# Designing a minibinder against Cmr5

The target is the CRISPR type III-B/RAMP module-associated protein Cmr5 from Caloramator.

Target sequence: MDKKKLLKEAESMVSFVKRNQYSNFFDHILNLIEIAENSSEDETERKQKFLKLLSLLKDDKNISILGGGKQVKQGLKDFIENHIMVRKYSDYQIANPRLQNLSLTELKYVFGWARRLAGK

Starting binder: MDEEFFEEFLEEFLELAGGDEFLQRVLFRYYLGFLKFYNAFKGELTPKEIRVFKRIMRREFRREYREAARRLQ

Computed backbone of the complex, before any changes:
Amino acid sequence: MDKKKLLKEAESMVSFVKRNQYSNFFDHILNLIEIAENSSEDETERKQKFLKLLSLLKDDKNISILGGGKQVKQGLKDFIENHIMVRKYSDYQIANPRLQNLSLTELKYVFGWARRLAGK
Amino acid sequence: MDEEFFEEFLEEFLELAGGDEFLQRVLFRYYLGFLKFYNAFKGELTPKEIRVFKRIMRREFRREYREAARRLQ
Repeated sequence: MDKKKLLKEAESMVSFVKRNQYSNFFDHILNLIEIAENSSEDETERKQKFLKLLSLLKDDKNISILGGGKQVKQGLKDFIENHIMVRKYSDYQIANPRLQNLSLTELKYVFGWARRLAGK
Repeated sequence: MDEEFFEEFLEEFLELAGGDEFLQRVLFRYYLGFLKFYNAFKGELTPKEIRVFKRIMRREFRREYREAARRLQ
């Protein structure tokens, strides 16, 4: 695990939030990771479950149910679509090349730091 | 199982609000959000994942209660 590289990616995620004036939505993403990391003994299957949950969350009818107001809901949708870029082919994939090959453990590290660095 | 869990959860929420209209509104909104979230995702979750989800719901609910209660102080 290259923590320096992962921390830089967390800073990129915070920059996304700050530039678009979104609220800190990372707790919602980390909650999905908590569900997914308990789903299987296989790391690849855990990551697939996480990406599936993210794709379900992105759906307008599902994202509208989150607390935190418009800035949370719009920010999450935009972040999943345009920063992570979750795509469904035969399986779920991340199209962002900087995130594409990260394990679920590495993603948890990045999102955890993004949450702390974004503050409040 | 699911209906019973949410009924007990709602009862706890109303006890915590203690008749305060602001706390009731904040917590009820969170309860409805979690119920909708659960119903949207339950078909994609195993029983093990549902137990984790319920744990997350209680944790997030307690956090929101403490935050809302602190703002009333």

Every structure and binding outcome here comes from computer prediction, with nothing measured.

## The charged face of helix 3 and the loop before it

What happens with leucine in place of the binder's Lys36 and glutamates in place of Arg59 and Arg63? The lysine rests against target Ile65, while the arginines pair with target Glu34 and Asp27. The variant comes out far behind in the prediction, with no reliable pose. Two attractions have probably become repulsions.

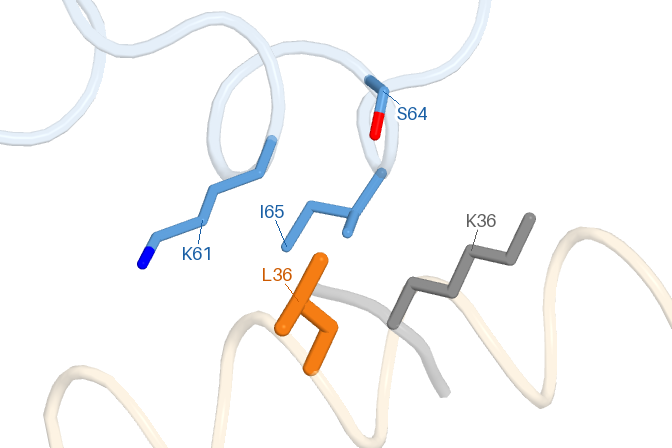
Leucine in place of Lys36 near target Lys61, Ser64 and Ile65, with the old side chain gray, the new orange and the target blue. These views use one predicted model apiece and draw its polar contacts as dashes; the text follows the consensus of the predictions, so the two can differ.

What about phenylalanine in place of Tyr30, alanine of Glu44, asparagine of Arg55 and valine of Glu60? Tyr30 and Glu60 only graze the target, but Glu44 and Arg55 form salt bridges with its Lys52 and Glu34. The modelled interaction gets weaker and the placement uncertain, perhaps because both bridges go at once.

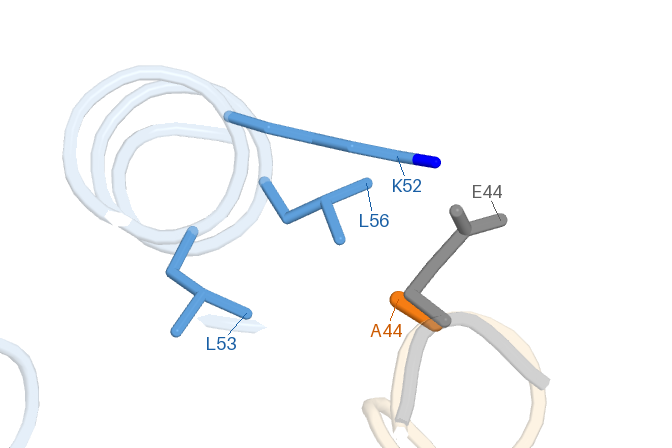
Alanine in place of Glu44, with target Lys52, Leu53 and Leu56.

How does the parent, still the starting design, take glutamine in place of Glu44, tyrosine of Lys48 and asparagine of Glu60? Lys48 lies against target Asn38. This variant falls behind in the prediction. Gln44 hydrogen-bonds to target Lys52 and Tyr48 to Asn38, but these gains may not offset the lost salt bridge and Arg59's lost hydrogen bond to target Asn31.

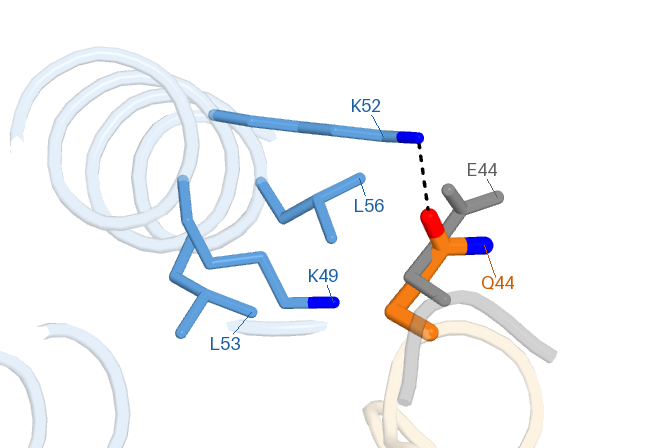
Glutamine in place of Glu44, with target Lys49, Lys52 and Leu56.

Suppose glutamine in place of Glu44 comes with valine in place of Ile56 and glutamine of Arg59? Ile56 nestles among target Asn31, Glu34 and Ile35. The modelled interaction gets much weaker, with no dependable pose. Losing two salt bridges while shortening a packed side chain is a plausible cause.

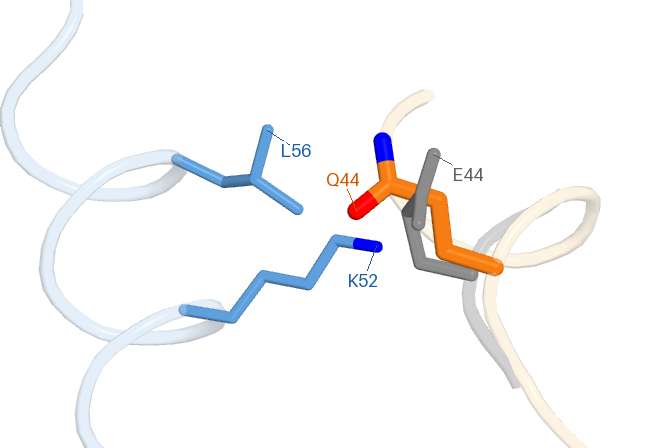
Glutamine in place of Glu44, overlaid on the parent's pose beside target Lys52 and Leu56.

## Helix 2 and the target's leucines

What follows from isoleucine in place of Lys36, histidine of Phe41, phenylalanine of Glu44 and valine of Phe53? Phe41 covers target Leu53, Leu56, Leu57 and Asn62, and Phe53 meets target Ile35. The prediction puts this variant far behind and cannot place it reliably. Histidine may be too polar for the leucine patch.

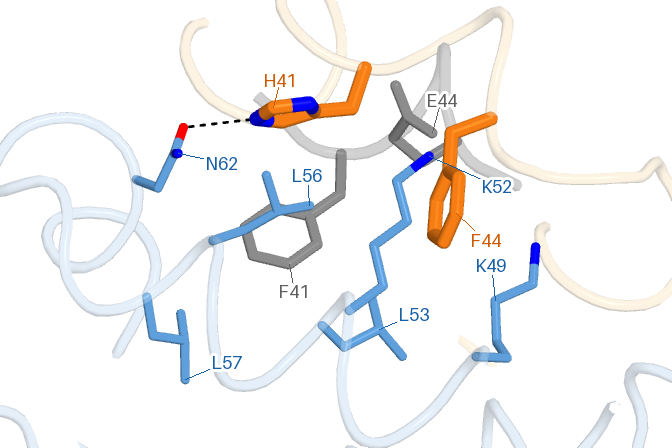
Phenylalanine in place of Glu44 and histidine of Phe41, with target Lys52, Leu53, Leu56 and Leu57.

How about tyrosine in place of Met1, aspartate of Gly33, methionine of Phe37 and leucine of Phe41? Met1 makes no lasting contact, Gly33 brushes target Ile65, and Phe37 leans on it. The prediction is about level, so the parent stays. Leu41 packs only against target Leu56, while Met37 reaches Ile65 and Leu66. Both positions seem to tolerate nonaromatic, hydrophobic residues.

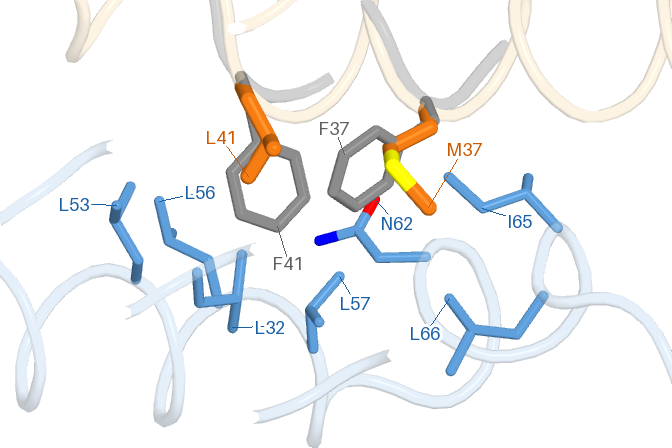
Leucine in place of Phe41 and methionine of Phe37, with target Leu56, Ile65 and Leu66.

And lysines in place of Phe41 and Glu49, with leucine in place of Phe53 and methionine of Glu60? Glu49 touches target Ile35 and Ser39 and pairs with target Lys49. The modelled interaction weakens sharply, leaving no trustworthy pose. One new lysine would face leucines and the other a like charge, both probably costly.

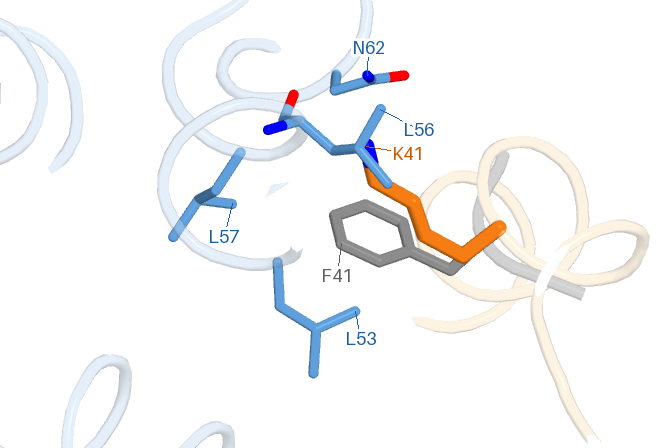
Lysine in place of Phe41, overlaid on the parent's pose beside target Leu53, Leu56 and Leu57.

## Around the target's Glu34 and Ile35

What comes of glutamine in place of Arg29, valine of Leu45 and asparagine of Arg59? Arg29 has no stable target contact, and loop residue Leu45 skims target Ile35, Lys49 and Leu53. The variant lands far behind in the prediction, its pose unresolved. Arg59's missing bridge to target Glu34 is the leading suspect.

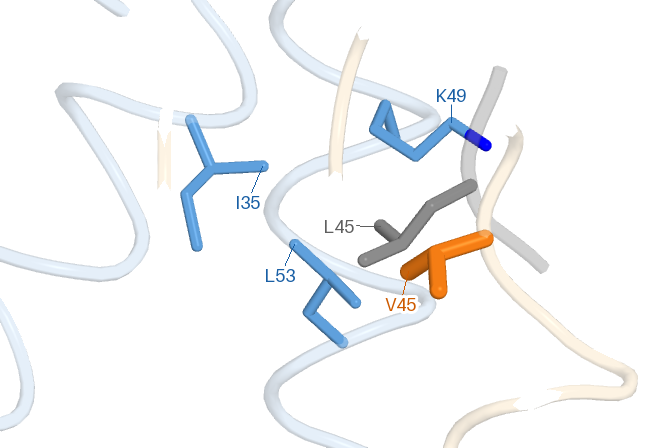
Valine in place of Leu45, with target Ile35, Lys49 and Leu53.

Where do isoleucine in place of Leu45, tyrosine of Arg55 and alanine of Glu60 lead? Of these, only Arg55 has a firm contact, with target Glu34. The modelled interaction gets far weaker, with no clear docking. Tyrosine cannot replace that charge pair, and a beta-branched residue may also disturb the loop.

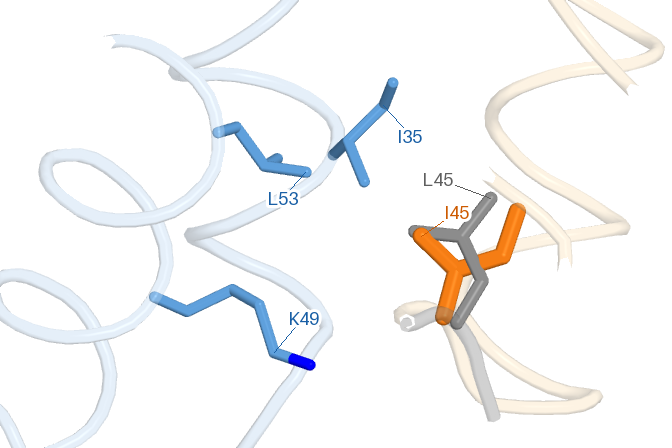
Isoleucine in place of Leu45, with target Ile35, Lys49 and Leu53.

What if phenylalanine stands in place of Leu45, serine of Glu49, and glycines of Val52 and Arg59? Val52 fits against target Glu34, Ile35 and Asn38, while Glu49 and Arg59 supply salt bridges. The variant trails badly in the prediction and finds no settled pose. The glycines remove contacts and probably loosen helix 3.

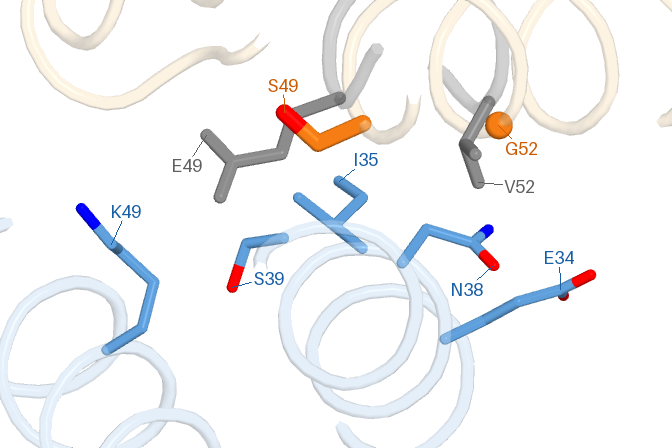
Serine in place of Glu49 and glycine of Val52, with target Glu34, Ile35, Asn38 and Lys49.

How do lysines in place of Phe41 and Arg55 fare with histidine in place of Ile56? These positions meet the target's leucines, Glu34 and Ile35, respectively. The modelled interaction is much weaker and the pose unreliable. Position 55 keeps its charge, so polar groups at the two packing sites are the likelier problem.

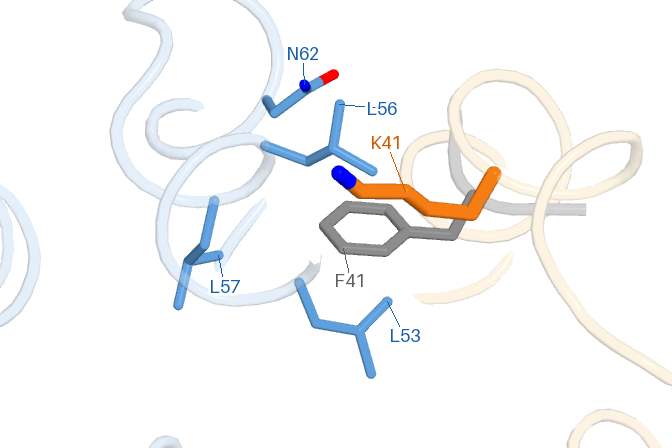
Lysine in place of Phe41, overlaid on the parent's pose beside target Leu53, Leu56 and Leu57.

## Helices 2 and 3 across the target's surface

What results from proline in place of Glu21, glycine of Phe34, methionine of Phe37 and alanine of Tyr65? Only Phe37 steadily touches the target, at Ile65. The variant comes out ahead in the prediction and becomes the parent. Gly34 and Met37 make only light contact, but Phe41 gains target Leu32, Glu60 gains Leu66 and Glu64 gains Gly67. Removing bulk may let the helices settle differently, though no single mutation can be credited.

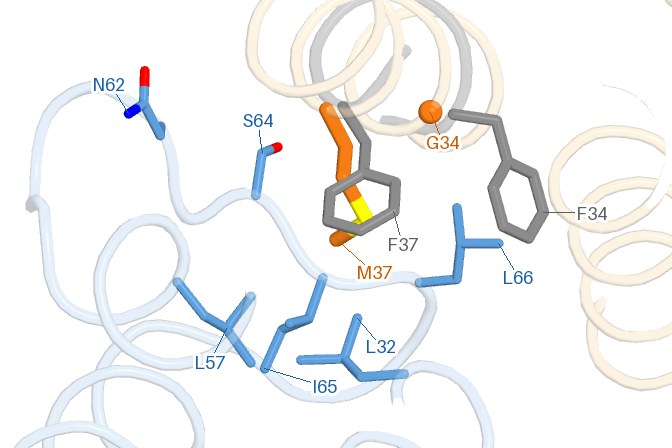
Methionine in place of Phe37 and glycine of Phe34, with target Leu57, Ser64, Ile65 and Leu66.

Does this parent accept isoleucine in place of Ala40, leucine of Phe41 and asparagine of Glu44? Ala40 grazes target Leu56, Phe41 covers Leu32, Leu53 and Leu56, and Glu44 pairs with Lys52. The modelled interaction gets stronger, and all three mutations carry forward. Ile40 reaches target Asn62, Ile65 and Leu66, Leu41 keeps Leu32, and Asn44 hydrogen-bonds to Lys52. The added packing may explain the gain, and the salt bridge at 44 proves dispensable here.

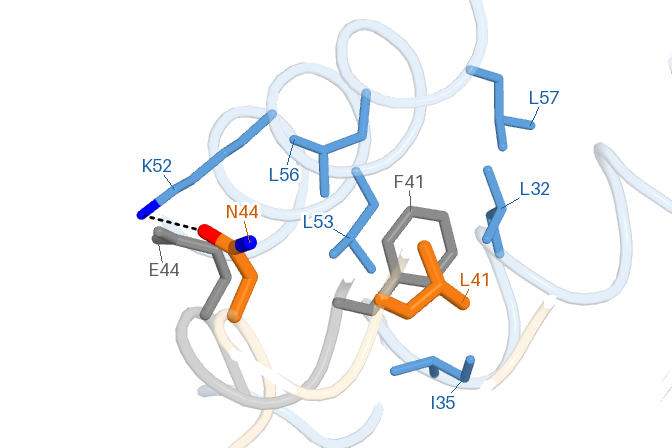
Asparagine in place of Glu44 and leucine of Phe41, with target Leu32, Lys52 and Leu56.

What about phenylalanine in place of Gly33, aspartate of Glu49, tryptophan of Phe53 and glutamate of Arg63? Gly33 is now clear of the target, Glu49 and Phe53 touch its Ile35, and Arg63 pairs with its Asp27. The variant drops far behind in the prediction. Phe33 adds target His28 and Leu66, and Trp53 keeps Ile35. Asp49 retains its salt bridge but loses target Ser39, and Glu63 loses contact altogether, which together may outweigh the extra packing.

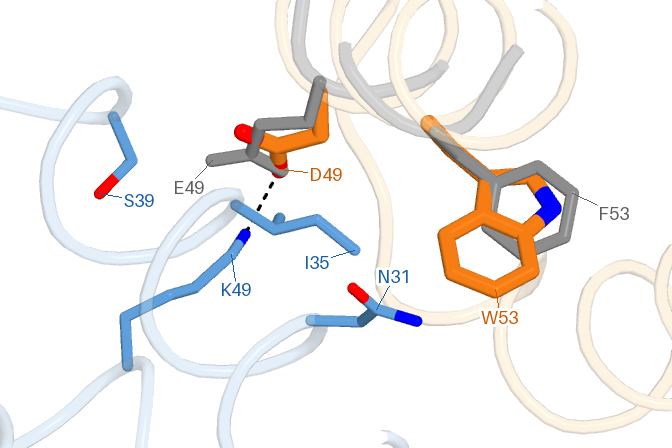
Aspartate in place of Glu49 and tryptophan of Phe53, with target Ile35, Ser39 and Lys49.

How do tryptophans in place of Lys36, Met37 and Asn44 work with histidine in place of Glu60? The first two both touch target Leu66, Asn44 bonds to Lys49 and Lys52, and Glu60 to Asn31. The modelled interaction becomes far weaker, without a credible pose. Three large rings may crowd the interface.

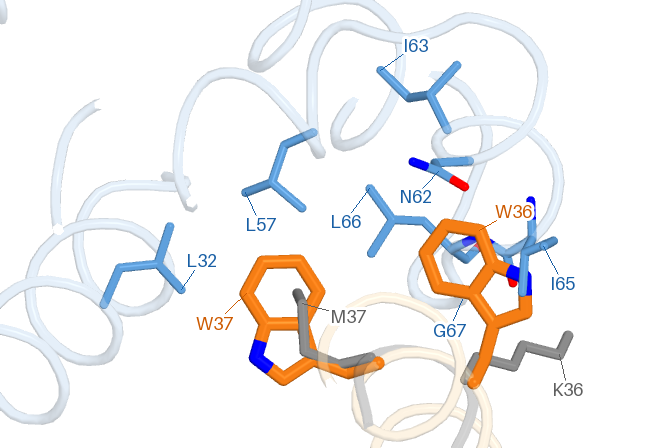
Tryptophans in place of Met37 and Lys36, overlaid on the parent's pose beside target Leu57, Ile65 and Leu66.

What of tyrosine in place of Leu41, asparagine of Val52, valine of Ile56 and histidine of Arg59? Leu41 meets target Leu32, and the other three gather around target Glu34. This variant finishes far behind in the prediction, with no convincing placement. It probably sacrifices both nonpolar packing and a salt bridge.

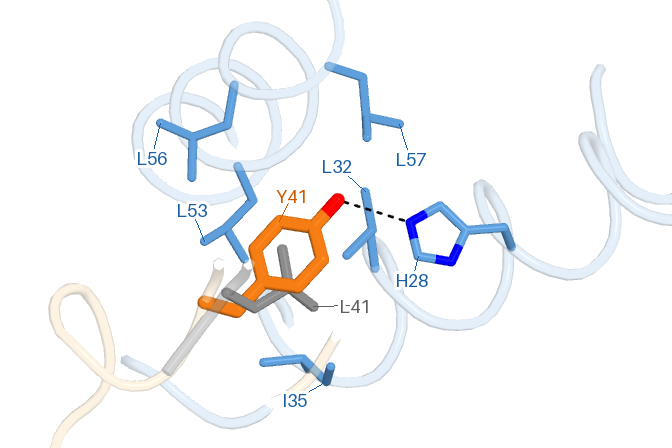
Tyrosine in place of Leu41, with target His28, Leu32 and Ile35.

Suppose arginine goes in place of Ile40, methionine of Leu45 and asparagine of Glu49? Ile40 lies against target Asn62, Ile65 and Leu66, Leu45 against Leu53, and Glu49 pairs with Lys49. The modelled interaction gets much weaker and the pose indefinite. Adding charge at a largely nonpolar site while removing a salt bridge could account for this.

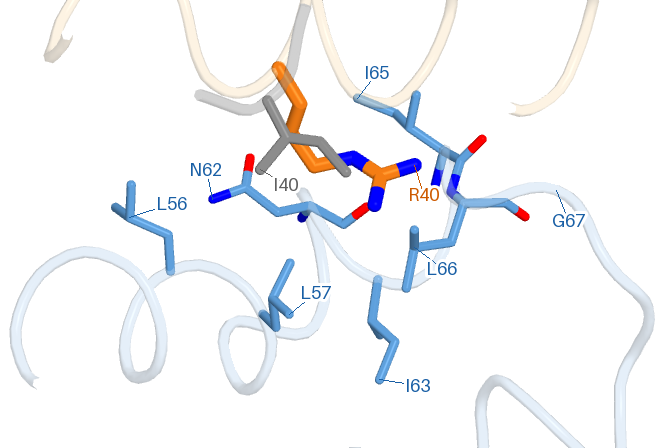
Arginine in place of Ile40, overlaid on the parent's pose beside target Asn62, Ile65 and Leu66.

What happens with leucine in place of Glu12, valine of Ile40, and arginines of Lys36 and Lys48? Glu12 has no steady contact, Lys36 and Ile40 share target Ile65 and Leu66, and Lys48 bonds to the backbone of target Asn38. The variant comes out ahead in the prediction and is kept. Arg36 extends to target Gly67, Val40 preserves isoleucine's contacts, and Arg48 keeps the backbone bond. Other contacts fade, including Asn44's hydrogen bond to target Lys52, so the gain is only partly explained.

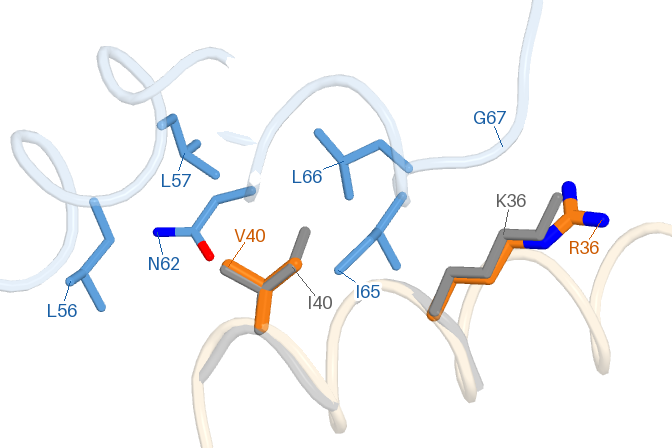
Valine in place of Ile40 and arginine of Lys36, with target Asn62, Ile65, Leu66 and Gly67.

## What Cmr5 wants from a binder

That variant is the best overall, far ahead of the start in the prediction and with a confidently modelled interface.

Final binder: MDEEFFEEFLELFLELAGGDPFLQRVLFRYYLGGLRMYNVLKGNLTPREIRVFKRIMRREFRREAREAARRLQ

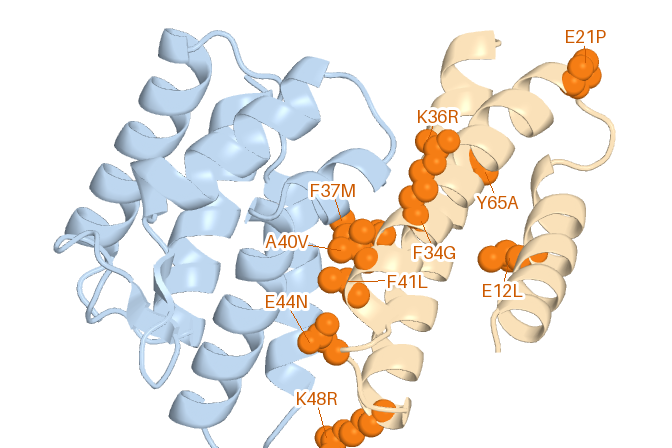
The final complex, with the target pale blue, the binder pale orange and side chains that differ from the start as orange spheres.

The predictions favor moderately sized hydrophobic residues at binder positions 37, 40, 41 and 45, facing target Leu32, Leu53, Ile65 and Leu66, with Arg36 alongside. Val52, Phe53 and Ile56 cover target Ile35. Around this core, they favor Glu49 opposite target Lys49, Arg55 and Arg59 opposite Glu34, and hydrogen bonds from positions 44, 48 and 60. Arg63 is less clear, since it ends up near the like charge of target Arg115.

Mutations always come in groups, so individual roles remain inferences. Still, the predictions argue against replacing Glu49, Arg55 or Arg59, putting charges at 40 or 41, crowding helix 2 with tryptophans, and shrinking or making polar the side chains at 52 and 56.